How does a small protein grip a surface made largely of short or greasy side chains? This site on a DAGKc domain-containing protein from Planococcaceae offers helices rich in alanine, leucine and methionine, loops with exposed backbone, and a scattering of charges. A binder has to cover the nonpolar parts without stranding polar groups away from water. Every structure and outcome here comes from computation, and none has been checked by experiment.

The target sequence: MEKAMIIINPTSGKEQGTSCIEQLKKQLAHYEVTVCETQKEGDATDFAKEACKQQLDLVVLVGGDGTVHEGINGLAEQTYRPKVGVVPLGTVNDFARALSIPLDVEGAIACIGGPSVEVDIGKLNGRYFTNVVAIGSLPDSVGNVSSEQKSMLGSLAYAWEGTKAAFQHETYSFDIDADGQQFSEESLLVLVALTNSVGGMSTIADQAAVDDGYLHGFVVKSGSVLTIAKLMTKIAAGTFRDDKDVHAFRAHQMTINGPSDIQLNVDGDMMEHLPAHFSILPKHITVYGKRQ

The starting minibinder: MEEEILKVFKDFDKLLKRTSRVFSKSSEESGLSDEDRELIETINENMSILKKKLKKSKDPGQKENLINIMRNVIKMVNRVLDEAQ

Here is the predicted structure of the unmutated complex.
Amino acid sequence: MEKAMIIINPTSGKEQGTSCIEQLKKQLAHYEVTVCETQKEGDATDFAKEACKQQLDLVVLVGGDGTVHEGINGLAEQTYRPKVGVVPLGTVNDFARALSIPLDVEGAIACIGGPSVEVDIGKLNGRYFTNVVAIGSLPDSVGNVSSEQKSMLGSLAYAWEGTKAAFQHETYSFDIDADGQQFSEESLLVLVALTNSVGGMSTIADQAAVDDGYLHGFVVKSGSVLTIAKLMTKIAAGTFRDDKDVHAFRAHQMTINGPSDIQLNVDGDMMEHLPAHFSILPKHITVYGKRQ
Amino acid sequence: MEEEILKVFKDFDKLLKRTSRVFSKSSEESGLSDEDRELIETINENMSILKKKLKKSKDPGQKENLINIMRNVIKMVNRVLDEAQ
């Protein structure tokens, strides 16, 4: 009998959560199902690690992008890795969008057992990310934000936090090595993306795919607040990639260095510091969903 | 949600009227460089696209993000205009 774990954040709509578990158990009637409810940050990572240790056949992540981020961090680089299902209960759900998973509960559950994709996972200084890392003047103080409410850094609401620094014309000098090609830029913001869905918008890295094997870098060259405002509107309008103020590049590995006190935003949470050593784990996790 | 959408549209309309008045002045009179004017023009054009996207959207998550983007951009441009005056 196949074995499955459901990892659920109970704060993801409490009435919806109960109905979701019941529907999942019906869909997974041929599985021996264990339900694990998260109580604090990091629990989804611990549960996912346990699923790998027990060699379970399936892990279903029920929640938003924060729950997906934590779950993937528990699976990445484990010797045995279950297949993954996602039931998106968050506000943004960038990971589900990147995999064409329906955002309604019934549709998302129906994907489990169907087509699957082997997705790339990003590695950053010993951690893993699934969507985007942002470096620079976009500090995001998300302290008590629950996993359901977390959004990818592509949410332009957080760009507002950097406005004061841009008014003072503060930029940082970044040294970038992308697959052995070295360059330096004065920049307010550097983005490193794996997927095309950032902040609920499928436009910042429209050539990115969950399995294309690349880290997609974007350097915002100008530090003015009007340039940032323009770029925010371009991301949301779908015209971002062709902007002269953005240096776009891609790589399998990259190192980004600069001021040592800059903290990074990784899939919506502030963590890590420069220097940032990125690599890719190609086709590392099998997820029920479809390539865009 | 509908009330938030109407408010951001009203604030965007106010911004368009304000930039029209400022752009009727010379660079020295307004305190804005030619580069700043081009950026604000591009911003306003893209904001009109966002307004259309927001009207058309059926996705609550997309609506919330578009509202936040438009609100913050309006604040950023108004702040630049305030400091130029």

The binder has 85 residues, and all higher residue numbers below belong to the target. Binder helix 2 lies along the stretch from Leu226 to Ala237, while helix 3 reaches from Gly199 past Met232 to Val225. Each mutant is built on and compared with the baseline, the best design so far.

What do K53Q and N68F do to the starting design?

Prediction: binding is stronger in the model, and this becomes the baseline. On helix 3, Asn68 only grazes Ala157, whereas Phe68 rests against Gly154, whose lack of a side chain leaves room for a ring. Gln53 keeps the lysine's hydrogen bond to the Ala236 backbone. The added nonpolar packing is a plausible cause, though neither mutation is tested alone.

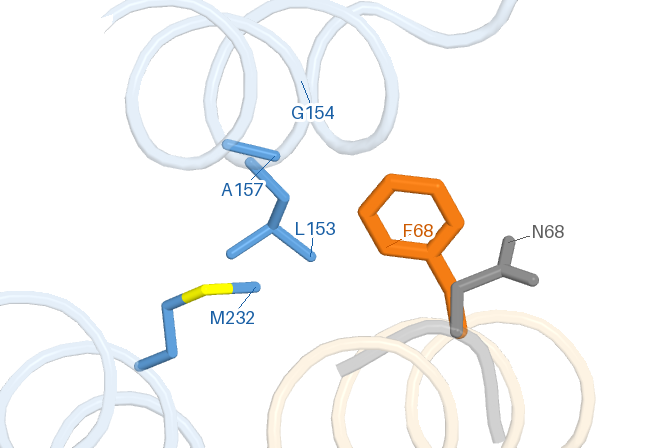
N68F beside target Leu153, Gly154, Ala157 and Met232, with the old side chain gray, the new one orange and target residues blue. Dashes in these pictures mark polar contacts in a single prediction; a bond that most other predictions lack is treated as absent in the text.

How about T42Q together with F68W?

Prediction: the ranking hardly moves, so the baseline stays. Trp68 trades Gly154 for Leu153 and Ala157, while Gln42 loses most of threonine's packing against Lys230. A gain and a loss may cancel, or both may matter little.

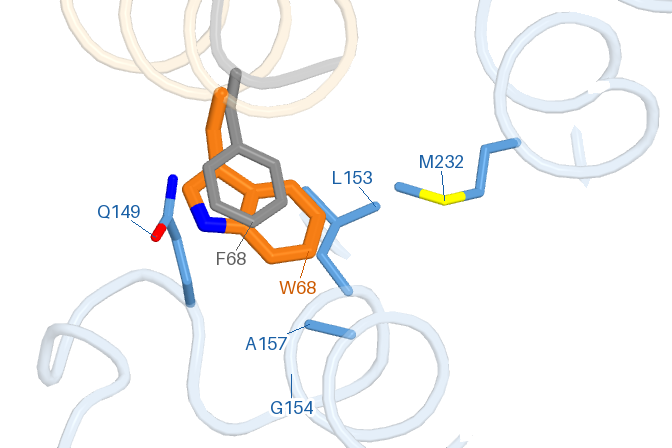
F68W with target Gln149, Leu153, Gly154, Ala157 and Met232.

What happens with I69L and V73L, both on helix 3?

Prediction: the modelled interface deteriorates. Ile69 touches Leu153, Met201 and Met232, but Leu69 keeps only Met201. Leu73 adds Met232 to valine's contacts, yet binder Met76 loses that same partner, and the salt bridge from Lys75 to Glu161 disappears. Both replacements are hydrophobic, so shape is the likely issue.

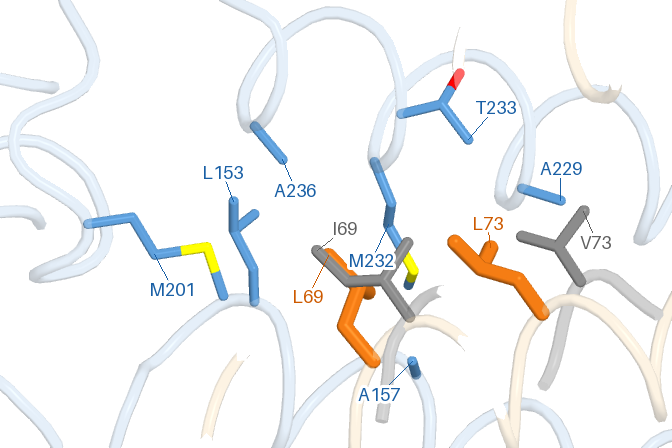
I69L and V73L among target Leu153, Met201, Ala229, Met232 and Thr233.

Where do L39D, S48P and R79A leave the design?

Prediction: about level with the baseline, which is kept. Asp39 preserves leucine's packing on Leu226 and Lys230, hydrogen bonds to Thr227 and forms a salt bridge with Lys230, but it also sits near the like-charged Asp245. Ala79 sheds both arginine's contact with Trp160 and its unfavorable closeness to Lys164. Position 48 has no lasting target contact either way.

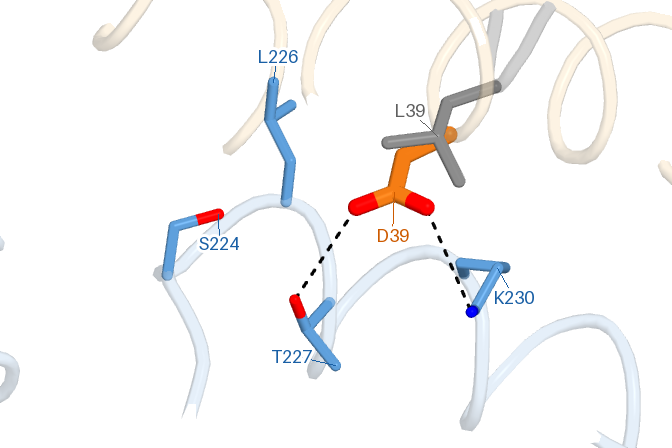
L39D next to target Ser224, Leu226, Thr227 and Lys230.

What is the effect of L50Y, I69K and E83Q?

Prediction: strongly negative. Lys69 brings a charge into isoleucine's nonpolar surroundings and loses Leu153 and Met232. Gln83 gives up the salt bridge to Lys164. Tyr50 does add a hydrogen bond to the Met232 backbone and packing on Thr233, but the mutant is discarded, the second to suffer with Ile69 replaced.

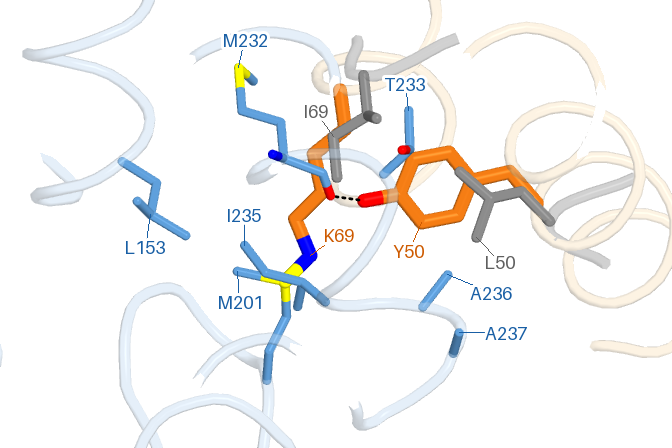
I69K and L50Y with target Leu153, Met201, Met232, Thr233 and Ala236.

How does the binder respond to D36Y, I43D and V73M?

Prediction: it ranks far lower, and the model cannot place it reliably, so there are no new contacts to read. In the baseline, Asp36 touches Leu226, Ile43 covers Leu226, Ala229 and Lys230, and Val73 meets Ala229 and Thr233. Burying aspartate in place of isoleucine should be costly, though the two bulkier replacements could also contribute.

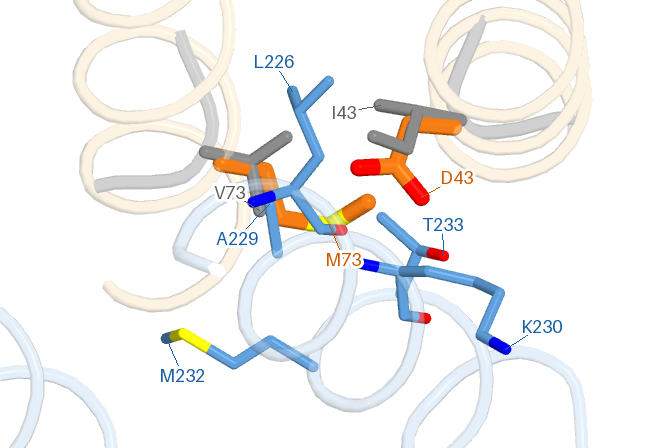
I43D and V73M, overlaid on the baseline pose, with target Leu226, Ala229, Lys230, Met232 and Thr233.

What comes of I43L, Q53L and M76F?

Prediction: the computed binding weakens. Leu43 lets go of Leu226, and Leu53 has no side-chain donor for the Ala236 backbone. Phe76 retains Trp160 and Val225 but loses Ala229 and Met232, suggesting that a flexible methionine follows this uneven surface better than a rigid ring.

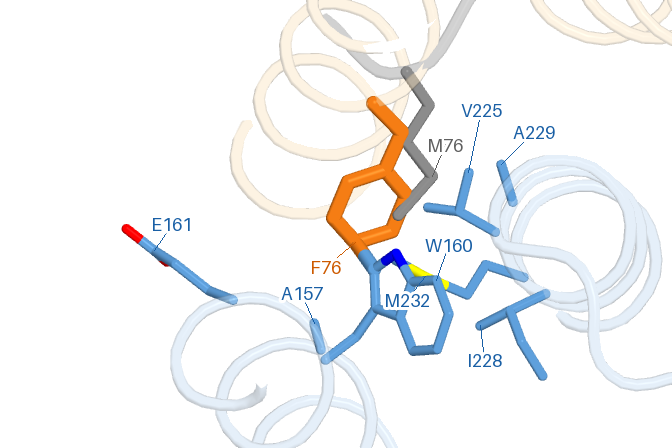
M76F amid target Trp160, Val225, Ile228, Ala229 and Met232.

What if the mutations are L50K, E64R and N65Q?

Prediction: no appreciable change, and none is carried forward. Gln65 preserves asparagine's hydrogen bond to the Gly199 backbone and adds packing on Glu148, Leu153 and Met201. Lys50 bonds to the Thr233 backbone. Against that, Arg64 exchanges a salt bridge with Lys150 for contact with Thr91 and Glu148, and Ile69 loses Met232. Extra contacts need not add up to a better design.

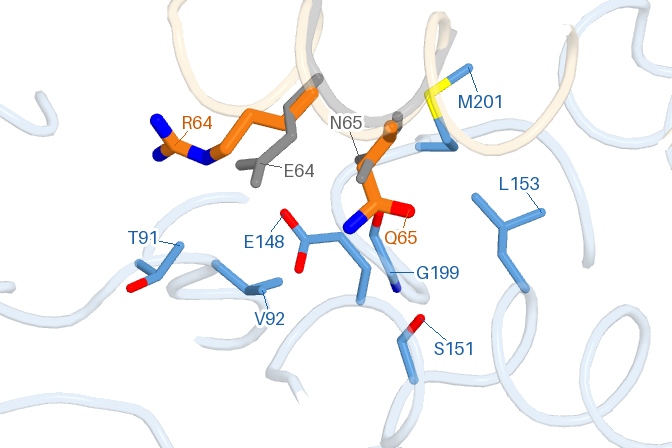
N65Q and E64R near target Thr91, Glu148, Leu153, Gly199 and Met201.

How do N46Y, M47Y and F68V compare with the baseline?

Prediction: they rank much the same and are set aside. Tyr46 replaces asparagine's hydrogen bond to Thr233 with one to Thr239, lying across Thr233, Lys234 and Ala237. Tyr47 loses methionine's contact with Thr233. Val68 sits on Ala157 instead of Gly154, so an aromatic ring there seems dispensable, at least in this combination.

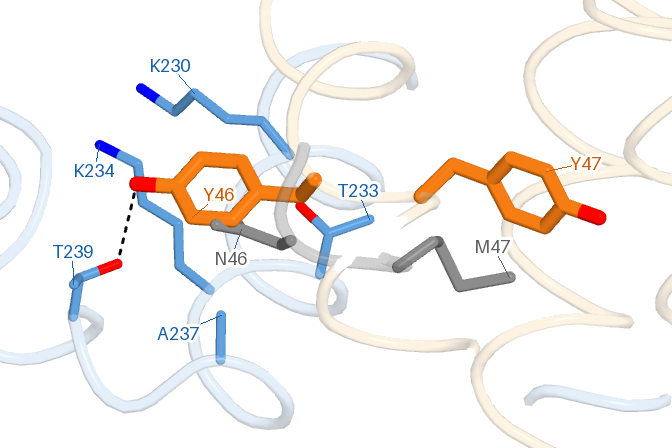
N46Y and M47Y with target Lys230, Thr233, Lys234, Ala237 and Thr239.

What follows from D36Q, N46L and F68Y?

Prediction: the modelled interface deteriorates sharply, and the binder shifts position. Leu46 cannot hydrogen bond to Thr233 and now packs on Trp160 and Met232 as well, while Tyr68 lands on Ala157. Gln36, Ile40 and Ile43 all come away from Leu226. Losing a polar anchor at 46 may let the helix slide, but the three mutations cannot be separated.

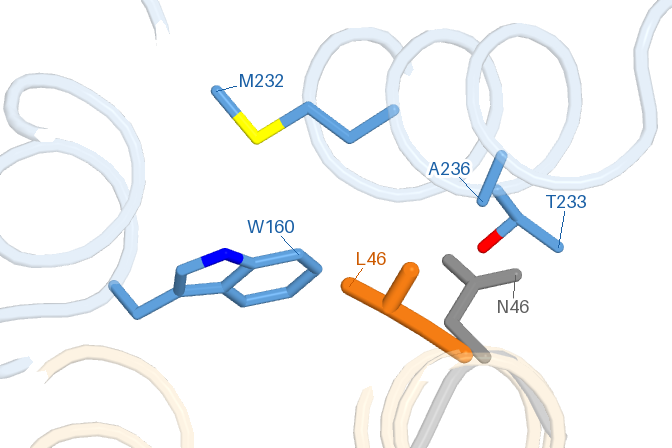
N46L with target Trp160, Met232, Thr233 and Ala236, the previous binder overlaid on the mutant's pose.

What about Q53K, G61V and N72S?

Prediction: this mutant ranks higher and takes over as the baseline. Lys53, the original residue, bonds to the Ala236 backbone just as glutamine does. Val61 puts a side chain near the loops holding Val92 and Gly199, though it only brushes them, and Ser72, like asparagine, makes only light contact. Elsewhere, Asn65 gains Met201 and Leu50 regains Ala237. These modest changes do not clearly explain the gain.

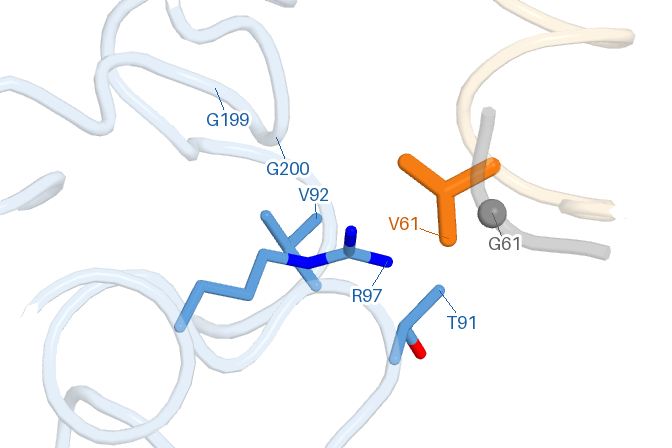
G61V facing target Thr91, Val92, Arg97, Gly199 and Gly200.

What do D36E, V61G and N65S bring?

Prediction: the effect is negative. Glu36 still touches Leu226, and Ser65 still bonds to the Gly199 backbone, but the shorter serine no longer packs on Met201. Gly61 also gives up the slight contact with Val92 and Gly200. Thinner packing against these loops is a reasonable explanation.

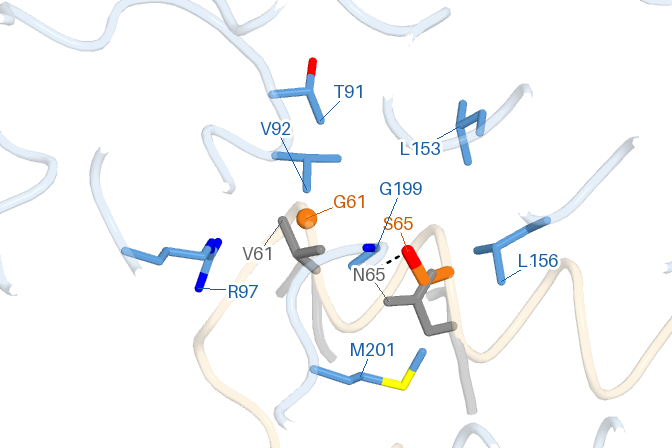
N65S and V61G with target Thr91, Val92, Arg97, Gly199 and Met201.

And the pair N65T and S72A?

Prediction: the model gives weaker binding. Thr65 does the reverse of serine, keeping Met201 but losing the hydrogen bond to Gly199. Position 65 seems to need both, which asparagine and glutamine can supply. Ala72 also removes a hydroxyl near Glu161 and may share the blame.

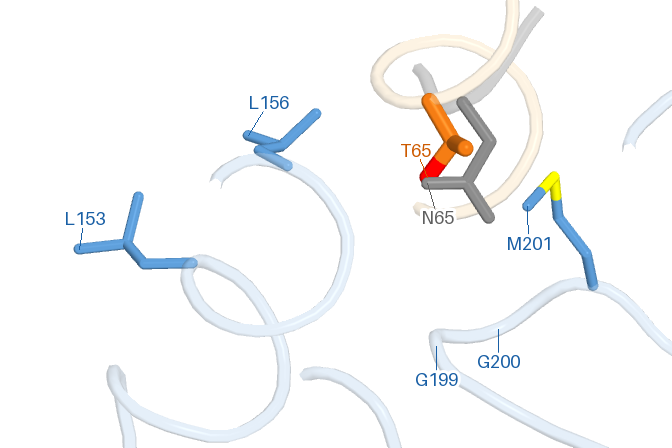
N65T beside target Leu153, Leu156, Gly199, Gly200 and Met201.

How do I43V, V61G and F68K fare?

Prediction: the design drops far down the ranking. Val43 keeps Ala229 and Lys230 but misses Leu226. Phe68 packs on Ala157 in this baseline, whereas Lys68 scarcely reaches it, and Gly61 retains only a trace of contact with Thr91. Asn65 loses Met201 and Ile69 loses Met232, so nonpolar packing appears to loosen along both helices.

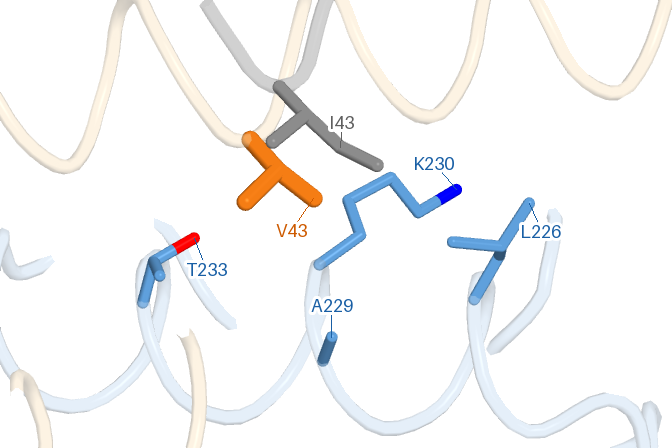
I43V with target Leu226, Ala229, Lys230 and Thr233.

What results from N46G, M47L and D59K?

Prediction: a large negative effect. Gly46 forfeits the hydrogen bond to Thr233, and glycine also tends to destabilize helices. In the binder's loop, Lys59 reverses the charge that paired with Arg97, and Asn65 loses both Gly199 and Met201. Leu47 keeps methionine's contact with Thr233, making the other two mutations the likelier causes.

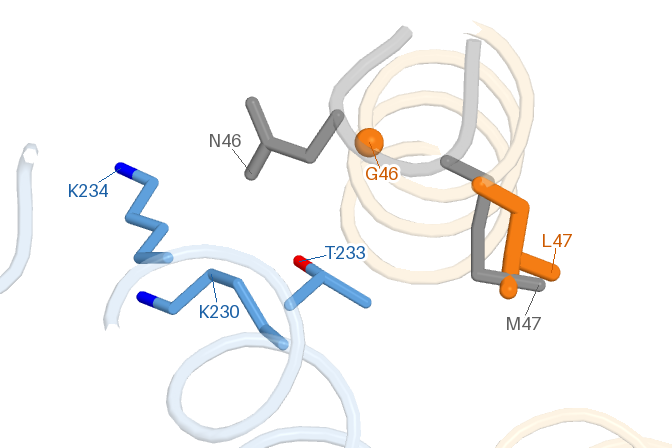
N46G and M47L near target Lys230, Thr233 and Lys234.

What do L39Q, L50A and L66F change?

Prediction: the modelled interface improves, giving a new baseline. Gln39 loses Lys230 but keeps Leu226 and hydrogen bonds to Thr227, without aspartate's charge. Ala50 gives up nearly all of leucine's packing, while Phe66 settles on Met201 and Ala236, where Leu66 only skims the latter. Asn46, Ile49 and Lys53 all gain contact with Ala237, although Ile43 loses Leu226. Shrinking 50 may make room for the ring at 66, but that pairing is not tested separately.

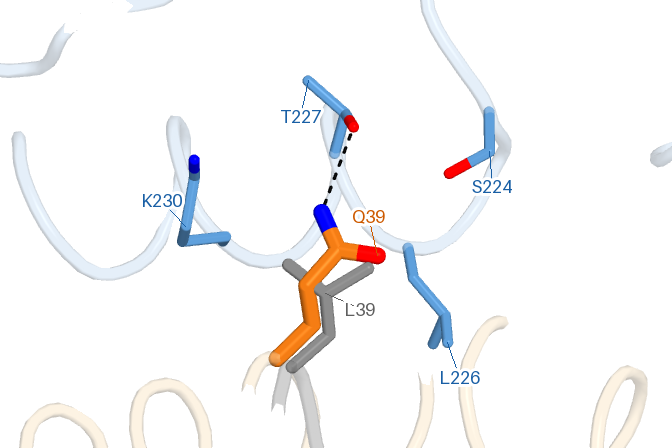
L39Q alongside target Ser224, Leu226, Thr227 and Lys230.

That mutant is the best overall. It carries L39Q, L50A, G61V, L66F, N68F and N72S, ranks far above the starting design, and has a confidently modelled interface, in which Val61 packs on Val92 and Ser72 hydrogen bonds to Glu161.

Its sequence: MEEEILKVFKDFDKLLKRTSRVFSKSSEESGLSDEDREQIETINENMSIAKKKLKKSKDPVQKENFIFIMRSVIKMVNRVLDEAQ

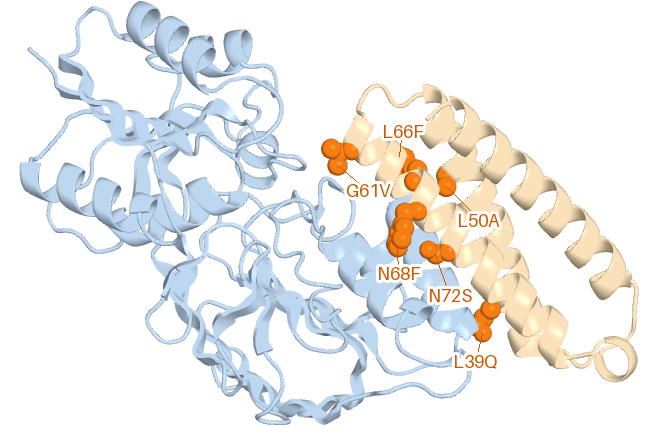
The final complex, with the target pale blue, the binder pale orange and side chains that differ from the start as orange spheres.

So what does this target want? Since mutations always come in groups, the preferences are inferred, but the predictions favor a closely fitted nonpolar center. Binder Ile43, Ile69, Val73 and Met76 cover the helix around target Ala229 and Met232, and every mutant that replaces one of them ranks lower, even with similar side chains. They also favor nonpolar residues at 61, 66 and 68, facing Val92, Met201 and Ala157, with a small residue at 50 alongside Phe66.

Around that center, the predictions favor well-placed polar partners: an amide at 65 for the Gly199 backbone, a hydrogen-bonding side chain at 46 for Thr233 or Thr239, lysine or glutamine at 53 for the Ala236 backbone, and aspartate at 59 for Arg97. The best design also keeps Asp36 against Leu226 and offers Gln39 to Thr227 and Ser72 to Glu161. The changes to avoid are charges at 43, 68 or 69, reshaping the central side chains, and removing a polar anchor without supplying another.